A nanobody against a Prevotella GntR family regulator

The surface covered by this nanobody is mostly one face of a helix, with neighbouring loops, on a GntR family transcriptional regulator from unclassified Prevotella. Small and nonpolar residues lie at one end of that face, and charged residues and a phenylalanine follow along it. All structures here were generated by modelling, and the effects on binding were predicted from them, with nothing measured.

Target sequence: MEFSVNKPIFKQIVDWCLGRIVAGEWQQGQKLPSARELSVEMAVNLHTILKAYEILERNEIIYSRRGMGFFVADNAAGLADNYLRREFFDNELADTFGRLASMGIGPDELSQAYREYLERK

Starting nanobody: QVQLVESGGGLVQPGGSLRLSCVASGFTVGFYLMNWFRQAPGKEREFVAGVNTYRGKTYYADSVKGRFTVSRDDAKNTVYLQMNSLKPEDTGVYYCKRYEIFGSPDLWGQGTQVTVSS

Co-folded model of the target and the binder:
């Protein structure tokens, strides 16, 4: 896995895990790789993997069983989708809205531009 | 006023069916992840089913997969839970939840009781 220099490594690992869950590659009830296994596979410090898993667990996307590791929660796919949307709205979209407001671009103009974009797909 | 109101619960025999409704006021359900949870006496709330935004992708707990169907009617601003082949283990209070996005807080309904008993 290649890591971008523009984003903390642990956040990129969170995004990678969420992507696997959203794509259905990691299904509900499935055991995740141990933090040590993933640390070796990705050549990333163990603490960094554990930090990523802590974020996923705090958001109830994964859960731990004592002595057995981490597992994908039953509602993980929906929560992963919602987490990714929330991150986008709170960061990239919020910054974009600020720029749009300073340019005087209103909701109607923005909505029309987005409708046109969707029609080209 | 922003709220969720569940209805459609009741007493039903094993093998029976019920349809729950979650009517939303003050916001558009299609813009949010909407989940059903249930809570049996003495247990924690557990996820049952959910429907996501935009294209309405659905998600189910393993314990209800194939028996329950979640859906969304955007015209009525309502989320439904069709429960078939009900078992005593499905007994509990069923809650509708709207998940937070873009500054909107999490929102819970008050719940509707489902009892599956002979």
């Amino acid at each position: 896995m290649e890591f971008s220099v523009n984003k903390p490594i642990f956040k990129q690992i969170v995004d990678w895990c969420l992507g696997r869950i959203v794509a259905g590659e990691w299904q509900q009830g499935q055991k995740l790789p141990s933090a040590r296994e993933l640390s070796v596979e990705m050549a990333v410090n163990l603490h960094t993997i554990l930090k990523a898993y802590e974020i996923l667990e705090r958001n109830e996307i994964i859960y731990s069983r004592r002595g057995m590791g981490f597992f994908v929660a039953d509602n993980a796919a929906g929560l992963a989708d919602n987490y990714l949307r929330r991150e986008f709205f709170d960061n990239e979209l919020a910054d974009t809205f600020g720029r749009l407001a300073s340019m005087g671009i209103g909701p109607d103009e923005l909505s029309q531009a987005y409708r046109e974009y969707l029609e080209r797909k | 006023q922003v709220q969720l109101v569940e209805s459609g619960g009741g007493l039903v025999q094993p093998g029976g069916s019920l349809r729950l409704s979650c009517v939303a006021s003050g916001f558009t359900v299609g813009f949010y992840l909407m989940n059903w949870f249930r809570q049996a006496p003495g247990k924690e709330r557990e996820f049952v089913a959910g429907v996501n935004t935009y294209r309405g992708k659905t998600y189910y707990a393993d314990s209800v997969k194939g028996r329950f169907t979640v859906s969304r009617d955007d015209a009525k601003n309502t989320v439904y839970l069709q429960m078939n082949s009900l078992k005593p283990e499905d007994t509990g209070v069923y809650y509708c939840k709207r998940y937070e996005i873009f500054g909107s807080p999490d929102l819970w309904g008050q719940g509707t009781q489902v009892t599956v008993s002979s």

Residues are numbered sequentially along each chain, without an antibody numbering scheme, and substitutions are always in the binder. At the start, binder L33 in CDR1 lay against target G78, L79 and N82. In CDR2, N52 and Y59 hydrogen-bonded to target D81, while CDR3 ran from target L79 to F89. The framework met target Q28, D74 and N75. Each round was compared with the parent, the best design up to that point.

Round 1 tried E100G+I101V+P105R, which ranked far better and became the parent. V101 touched target R86 as well as R85, and the backbones of binder F31 and G103 gained hydrogen bonds to target R85 and D90, respectively. G100 only grazed the target, and R105 made no lasting contact. Glycine may have let CDR3 settle differently, but no single substitution can be credited.

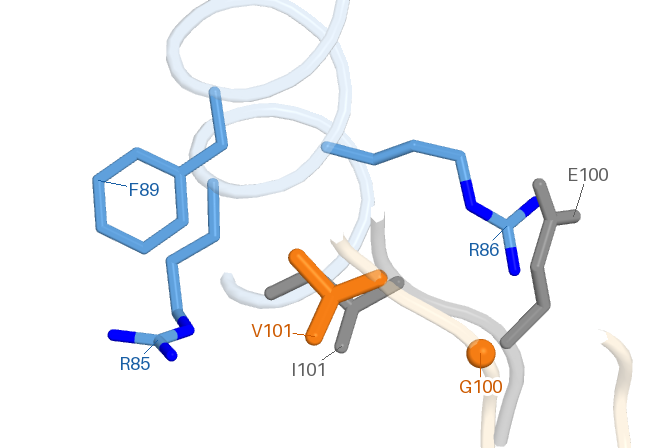
I101V and E100G near target R85, R86 and F89, with old side chains gray, new ones orange and target residues blue. The close-ups each come from a single predicted structure, whose polar contacts are dashed; a bond that most other predictions lack is treated as absent in the text.

In round 2, F31W+L33F+G103D was predicted to weaken binding greatly. Positions 31 and 103 lost their new backbone bonds, and binder N52 lost its bond to target D81, although F33 still covered target G78 and L79. An aspartate at 103 may have been repelled by target D90.

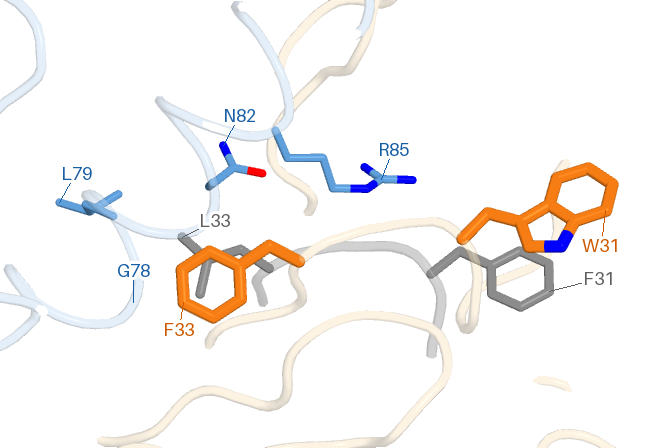
L33F and F31W beside target G78, L79, N82 and R85.

Round 3, N52Q+G56D+Y59L, ranked better and was carried forward. The longer Q52 kept the hydrogen bond to target D81 and also reached G78. L59 made only light contact and D56 nothing steady, but the unchanged binder residues Y54 and R55 now engaged target D81. The benefit may have come from how CDR2 sat as a whole.

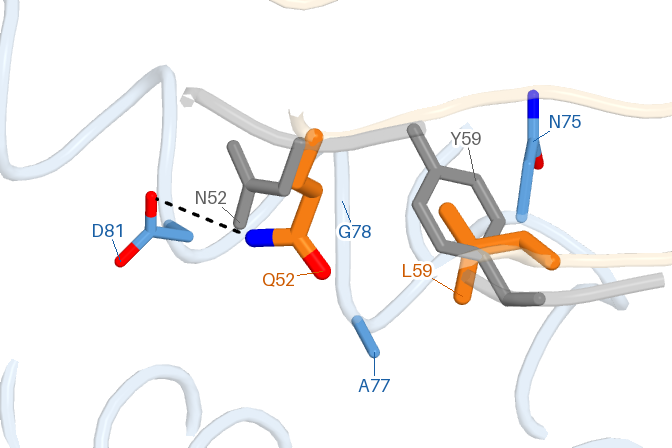
N52Q and Y59L with target N75, A77, G78 and D81.

Q52R alone, in round 4, was expected to reduce affinity sharply. The arginine formed a salt bridge with target D81, but the binder shifted, and its L33 left target G78 and L79. Pairing opposite charges apparently could not repay the cost of fitting in so long a side chain.

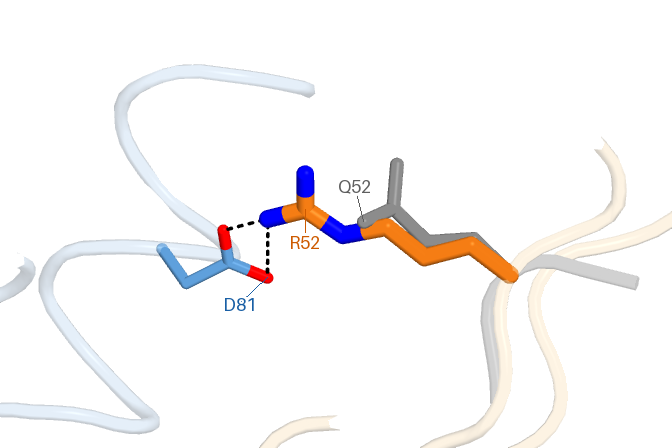
Q52R and target D81, with the old binder laid onto the new pose.

Round 5 tested L59A, which ranked about the same, so the parent stayed. Leucine had only brushed target N75, A77 and G78, and alanine brushed target D74. There was probably little packing to lose.

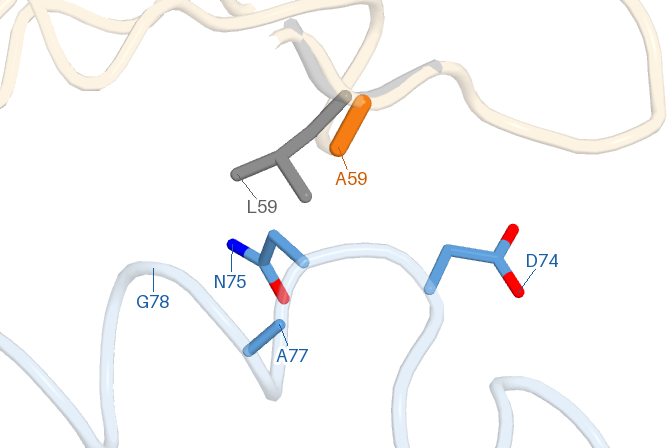
L59A near target D74, N75, A77 and G78.

With Q52Y+G100W+V101H, round 6 ranked far worse. Y52 touched target G78 without bonding to D81. W100 lay against target R86 and D90 but lacked the backbone bond that the parent's glycine made to target N82, and H101 lost target R85. The larger rings seem to have found contacts at the expense of existing ones.

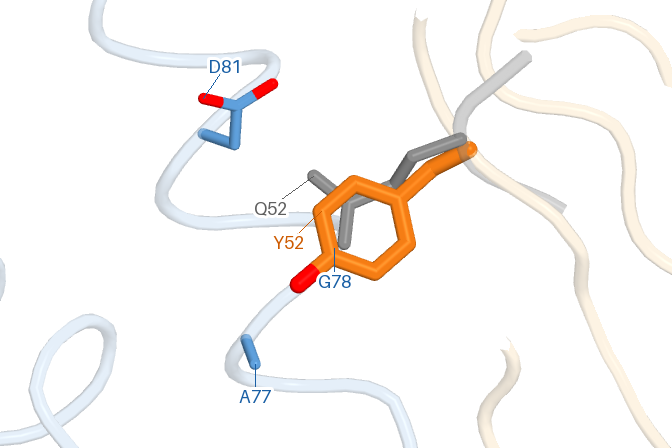
Q52Y with target A77, G78 and D81.

Round 7 introduced Q52I, which was predicted to strengthen binding and gave the next parent. Isoleucine surrendered the hydrogen bond to target D81 and instead rested against both G78 and D81, while binder L59 settled onto target A77. A helix glycine, having no side chain, leaves a shallow surface, and a compact nonpolar group plausibly covered it better than a flexible amide.

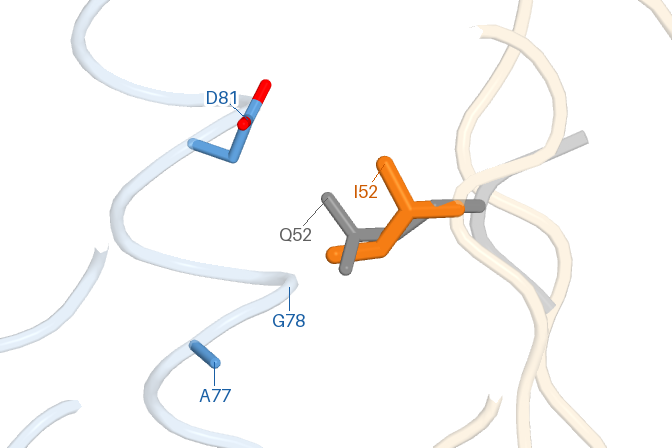
Q52I with target A77, G78 and D81.

F31W+N35R+G103S, in round 8, ranked far worse. R35 formed a salt bridge with target E60, outside the original site, and S103 added a hydrogen bond to target D90, while W31 had no stable partner. The binder moved, pulling L33 off target G78 and L79 and F47 off target D74. As in round 4, a new salt bridge came with a loss of packing.

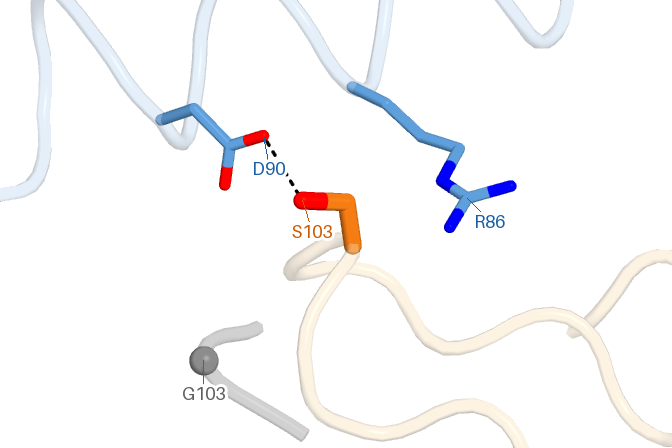
G103S near target R86 and D90, with the old binder laid onto the new pose.

Round 9 combined Y54F+R55D+G100R and was expected to reduce affinity. Target D81 lost both its hydrogen bond from binder Y54, whose hydroxyl phenylalanine lacks, and its salt bridge with binder R55. R100 paired with target D90 but also approached the positive R86 there. Stripping D81 of its partners is a likely cost.

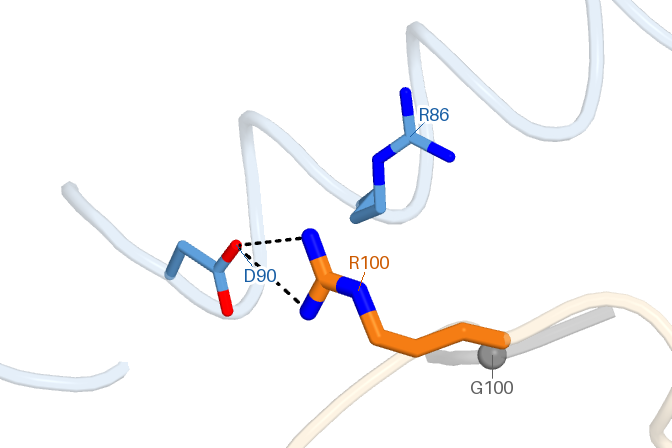
G100R with target R86 and D90.

In round 10, G30D+I52N+G103P was predicted to weaken binding substantially. N52 hardly reached target G78 and D81, and D30 found no steady partner. Proline, which has no backbone NH to donate, touched target R86 but lost the bond to D90. Binder V101 also came away from target R85 and R86.

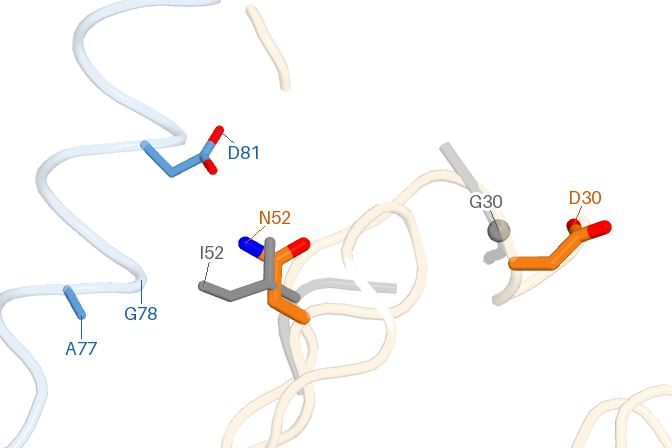
I52N and G30D, shown with target A77, G78 and D81.

Round 11 took I52N by itself, and it ranked worse. Asparagine restored a hydrogen bond to target D81 but gave up isoleucine's packing, supporting the inference that fit mattered more here. The milder drop suggests that the other substitutions in round 10 added harm of their own.

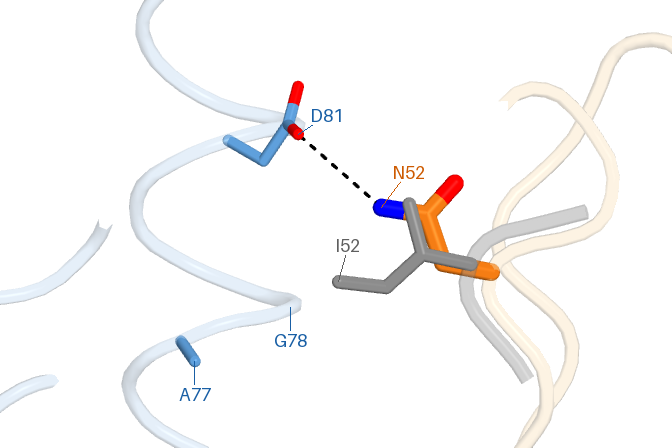
I52N beside target A77, G78 and D81.

V101Q, in round 12, left predicted binding essentially unchanged and was not kept. Valine had lain against target R85, R86 and F89, whereas glutamine hydrogen-bonded to target N82 and touched N82 and R85. Binder D106 also gained a salt bridge with target R86. The polar gains apparently balanced the lost packing.

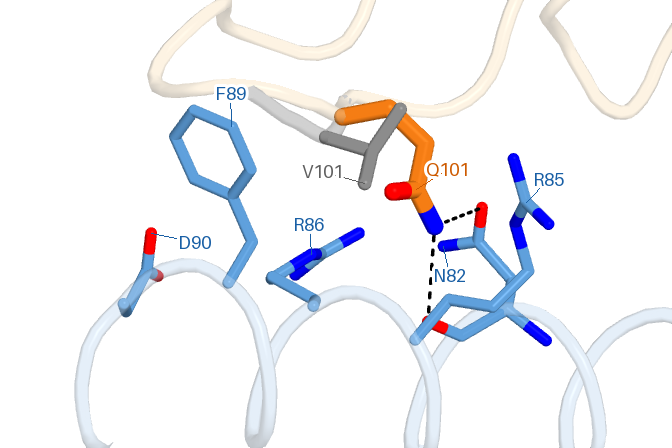
V101Q among target N82, R85, R86, F89 and D90.

Round 13 tried L33F, which ranked level with the parent and did not replace it. Both side chains covered target G78, L79 and N82, so this patch seems to accept a larger nonpolar group without rewarding it. That makes L33F a less likely culprit in round 2, though the parent differed then.

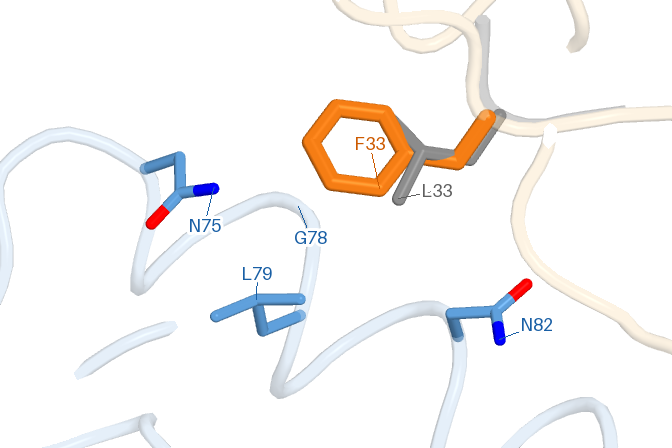
L33F with target N75, G78, L79 and N82.

For round 14, Y54S+R55L+V101I was expected to reduce affinity. S54 kept a hydrogen bond to target D81 but lacked the ring's packing against D81 and R85. L55 touched target V22 and D81 without a salt bridge, and I101 lost target R86. The hydrogen bond alone was apparently not enough to offset these losses.

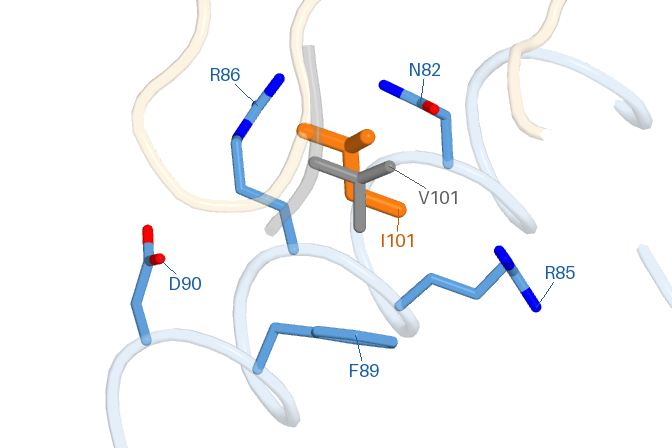
V101I among target N82, R85, R86, F89 and D90.

Round 15, I52Q+R55S+F102I, ranked far worse. Q52 bonded to the backbone of target A77, but binder positions 52, 54 and 55 all let go of target D81. I102 still touched target F89 but lost the backbone bond to D90. Loosening two loops together may explain the size of the drop.

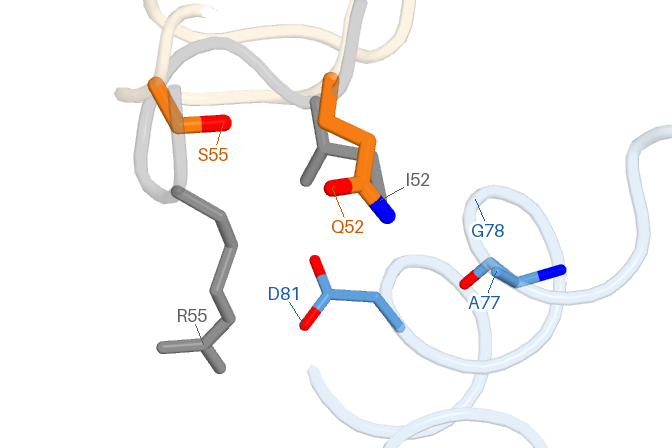
I52Q and R55S near target A77, G78 and D81.

R55Y+L59F+Y99D followed in round 16 and ranked far worse. The binder could not be placed reliably, so no new contacts explain the result. In the parent, the replaced residues had met target D81, A77 and L79, respectively.

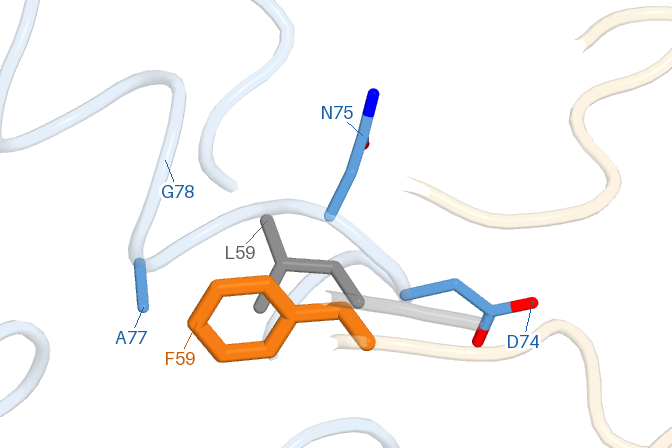
L59F with target D74, N75, A77 and G78.

In round 17, Y99T+G100D+F102I was predicted to weaken binding. T99 no longer reached target L79, D100 lost the backbone bond to target N82, and I102 held neither F89 nor D90 on the target. Removing two aromatic rings probably cost CDR3 useful nonpolar contact, though their share cannot be separated from the glycine's.

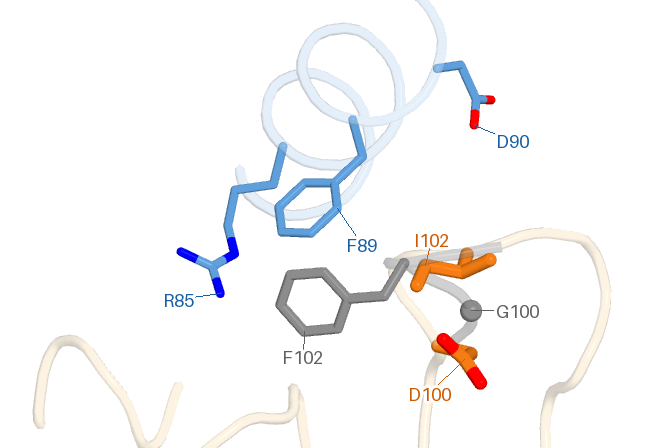
F102I and G100D near target R85, F89 and D90.

Round 18 tested I52L+L59T+G100D, expected to reduce affinity by a large margin. L52 kept isoleucine's partners, while T59 only skimmed target D74 and A77. The backbone bond at position 100 moved from target N82 to R86, which binder V101 no longer touched. These modest changes do not fully explain so large a loss.

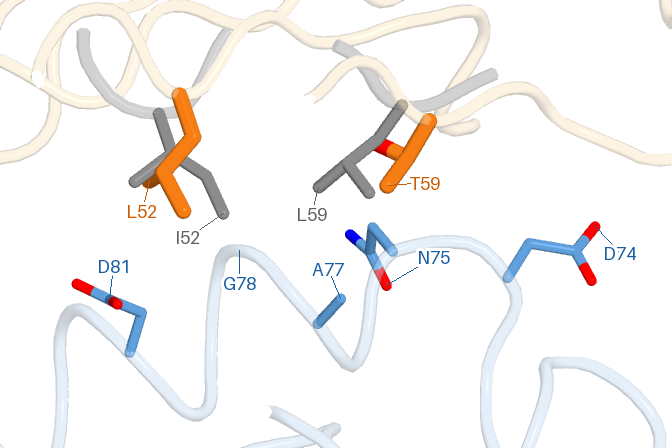
I52L and L59T with target D74, N75, A77, G78 and D81.

F31Y+Y54E+F102Y, in round 19, ranked worse. Y102 kept target F89 and added a hydrogen bond to R85, but lost the backbone bond to target D90. Neither Y31 nor E54 made stable contact. Glutamate was plausibly repelled by target D81, which the tyrosine had held.

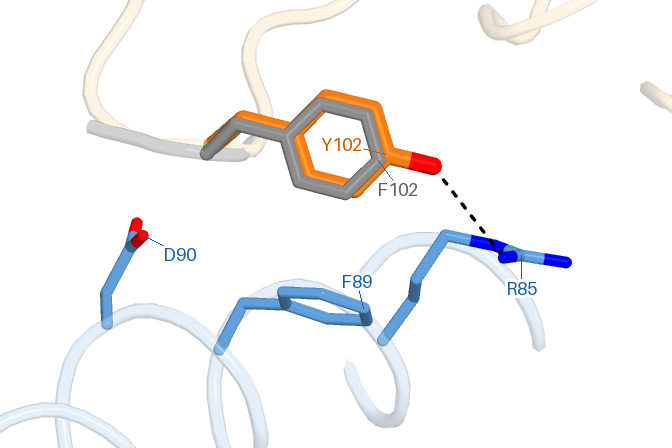
F102Y beside target R85, F89 and D90.

The best design overall came from round 7. It carried N52I+G56D+Y59L+E100G+I101V+P105R, ranked far better than the start and had a confidently predicted interface.

Final nanobody: QVQLVESGGGLVQPGGSLRLSCVASGFTVGFYLMNWFRQAPGKEREFVAGVITYRDKTLYADSVKGRFTVSRDDAKNTVYLQMNSLKPEDTGVYYCKRYGVFGSRDLWGQGTQVTVSS

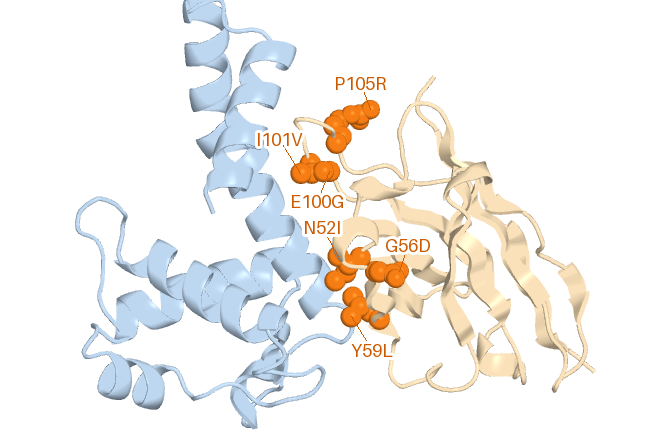
The whole final complex, with the target pale blue, the binder pale orange and side chains that differ from the start as orange spheres.

Against this target, the predictions favor nonpolar cover around target G78 and L79: leucine or phenylalanine at binder position 33, isoleucine at 52 and the retained tyrosine at 99. Position 52 has the firmest evidence, since single substitutions put isoleucine above glutamine and asparagine, and arginine far below glutamine. Target D81 appears best served by binder Y54, offering a ring and a hydroxyl, together with the positive R55. Binder position 59 tolerated alanine in place of leucine, and framework F47, Y60 and D62 held the target's loops.

In CDR3, the predictions favor glycines at 100 and 103, whose backbones bonded to target N82 and D90, valine or glutamine at 101, and an aromatic ring at 102 against target F89. The preferences at 54, 55, 99, 100, 102 and 103 rest on combined substitutions and are less certain. The predictions argue against acidic side chains facing target D81 or D90, very long or bulky ones at binder position 52, and new salt bridges that draw the binder off its nonpolar patch.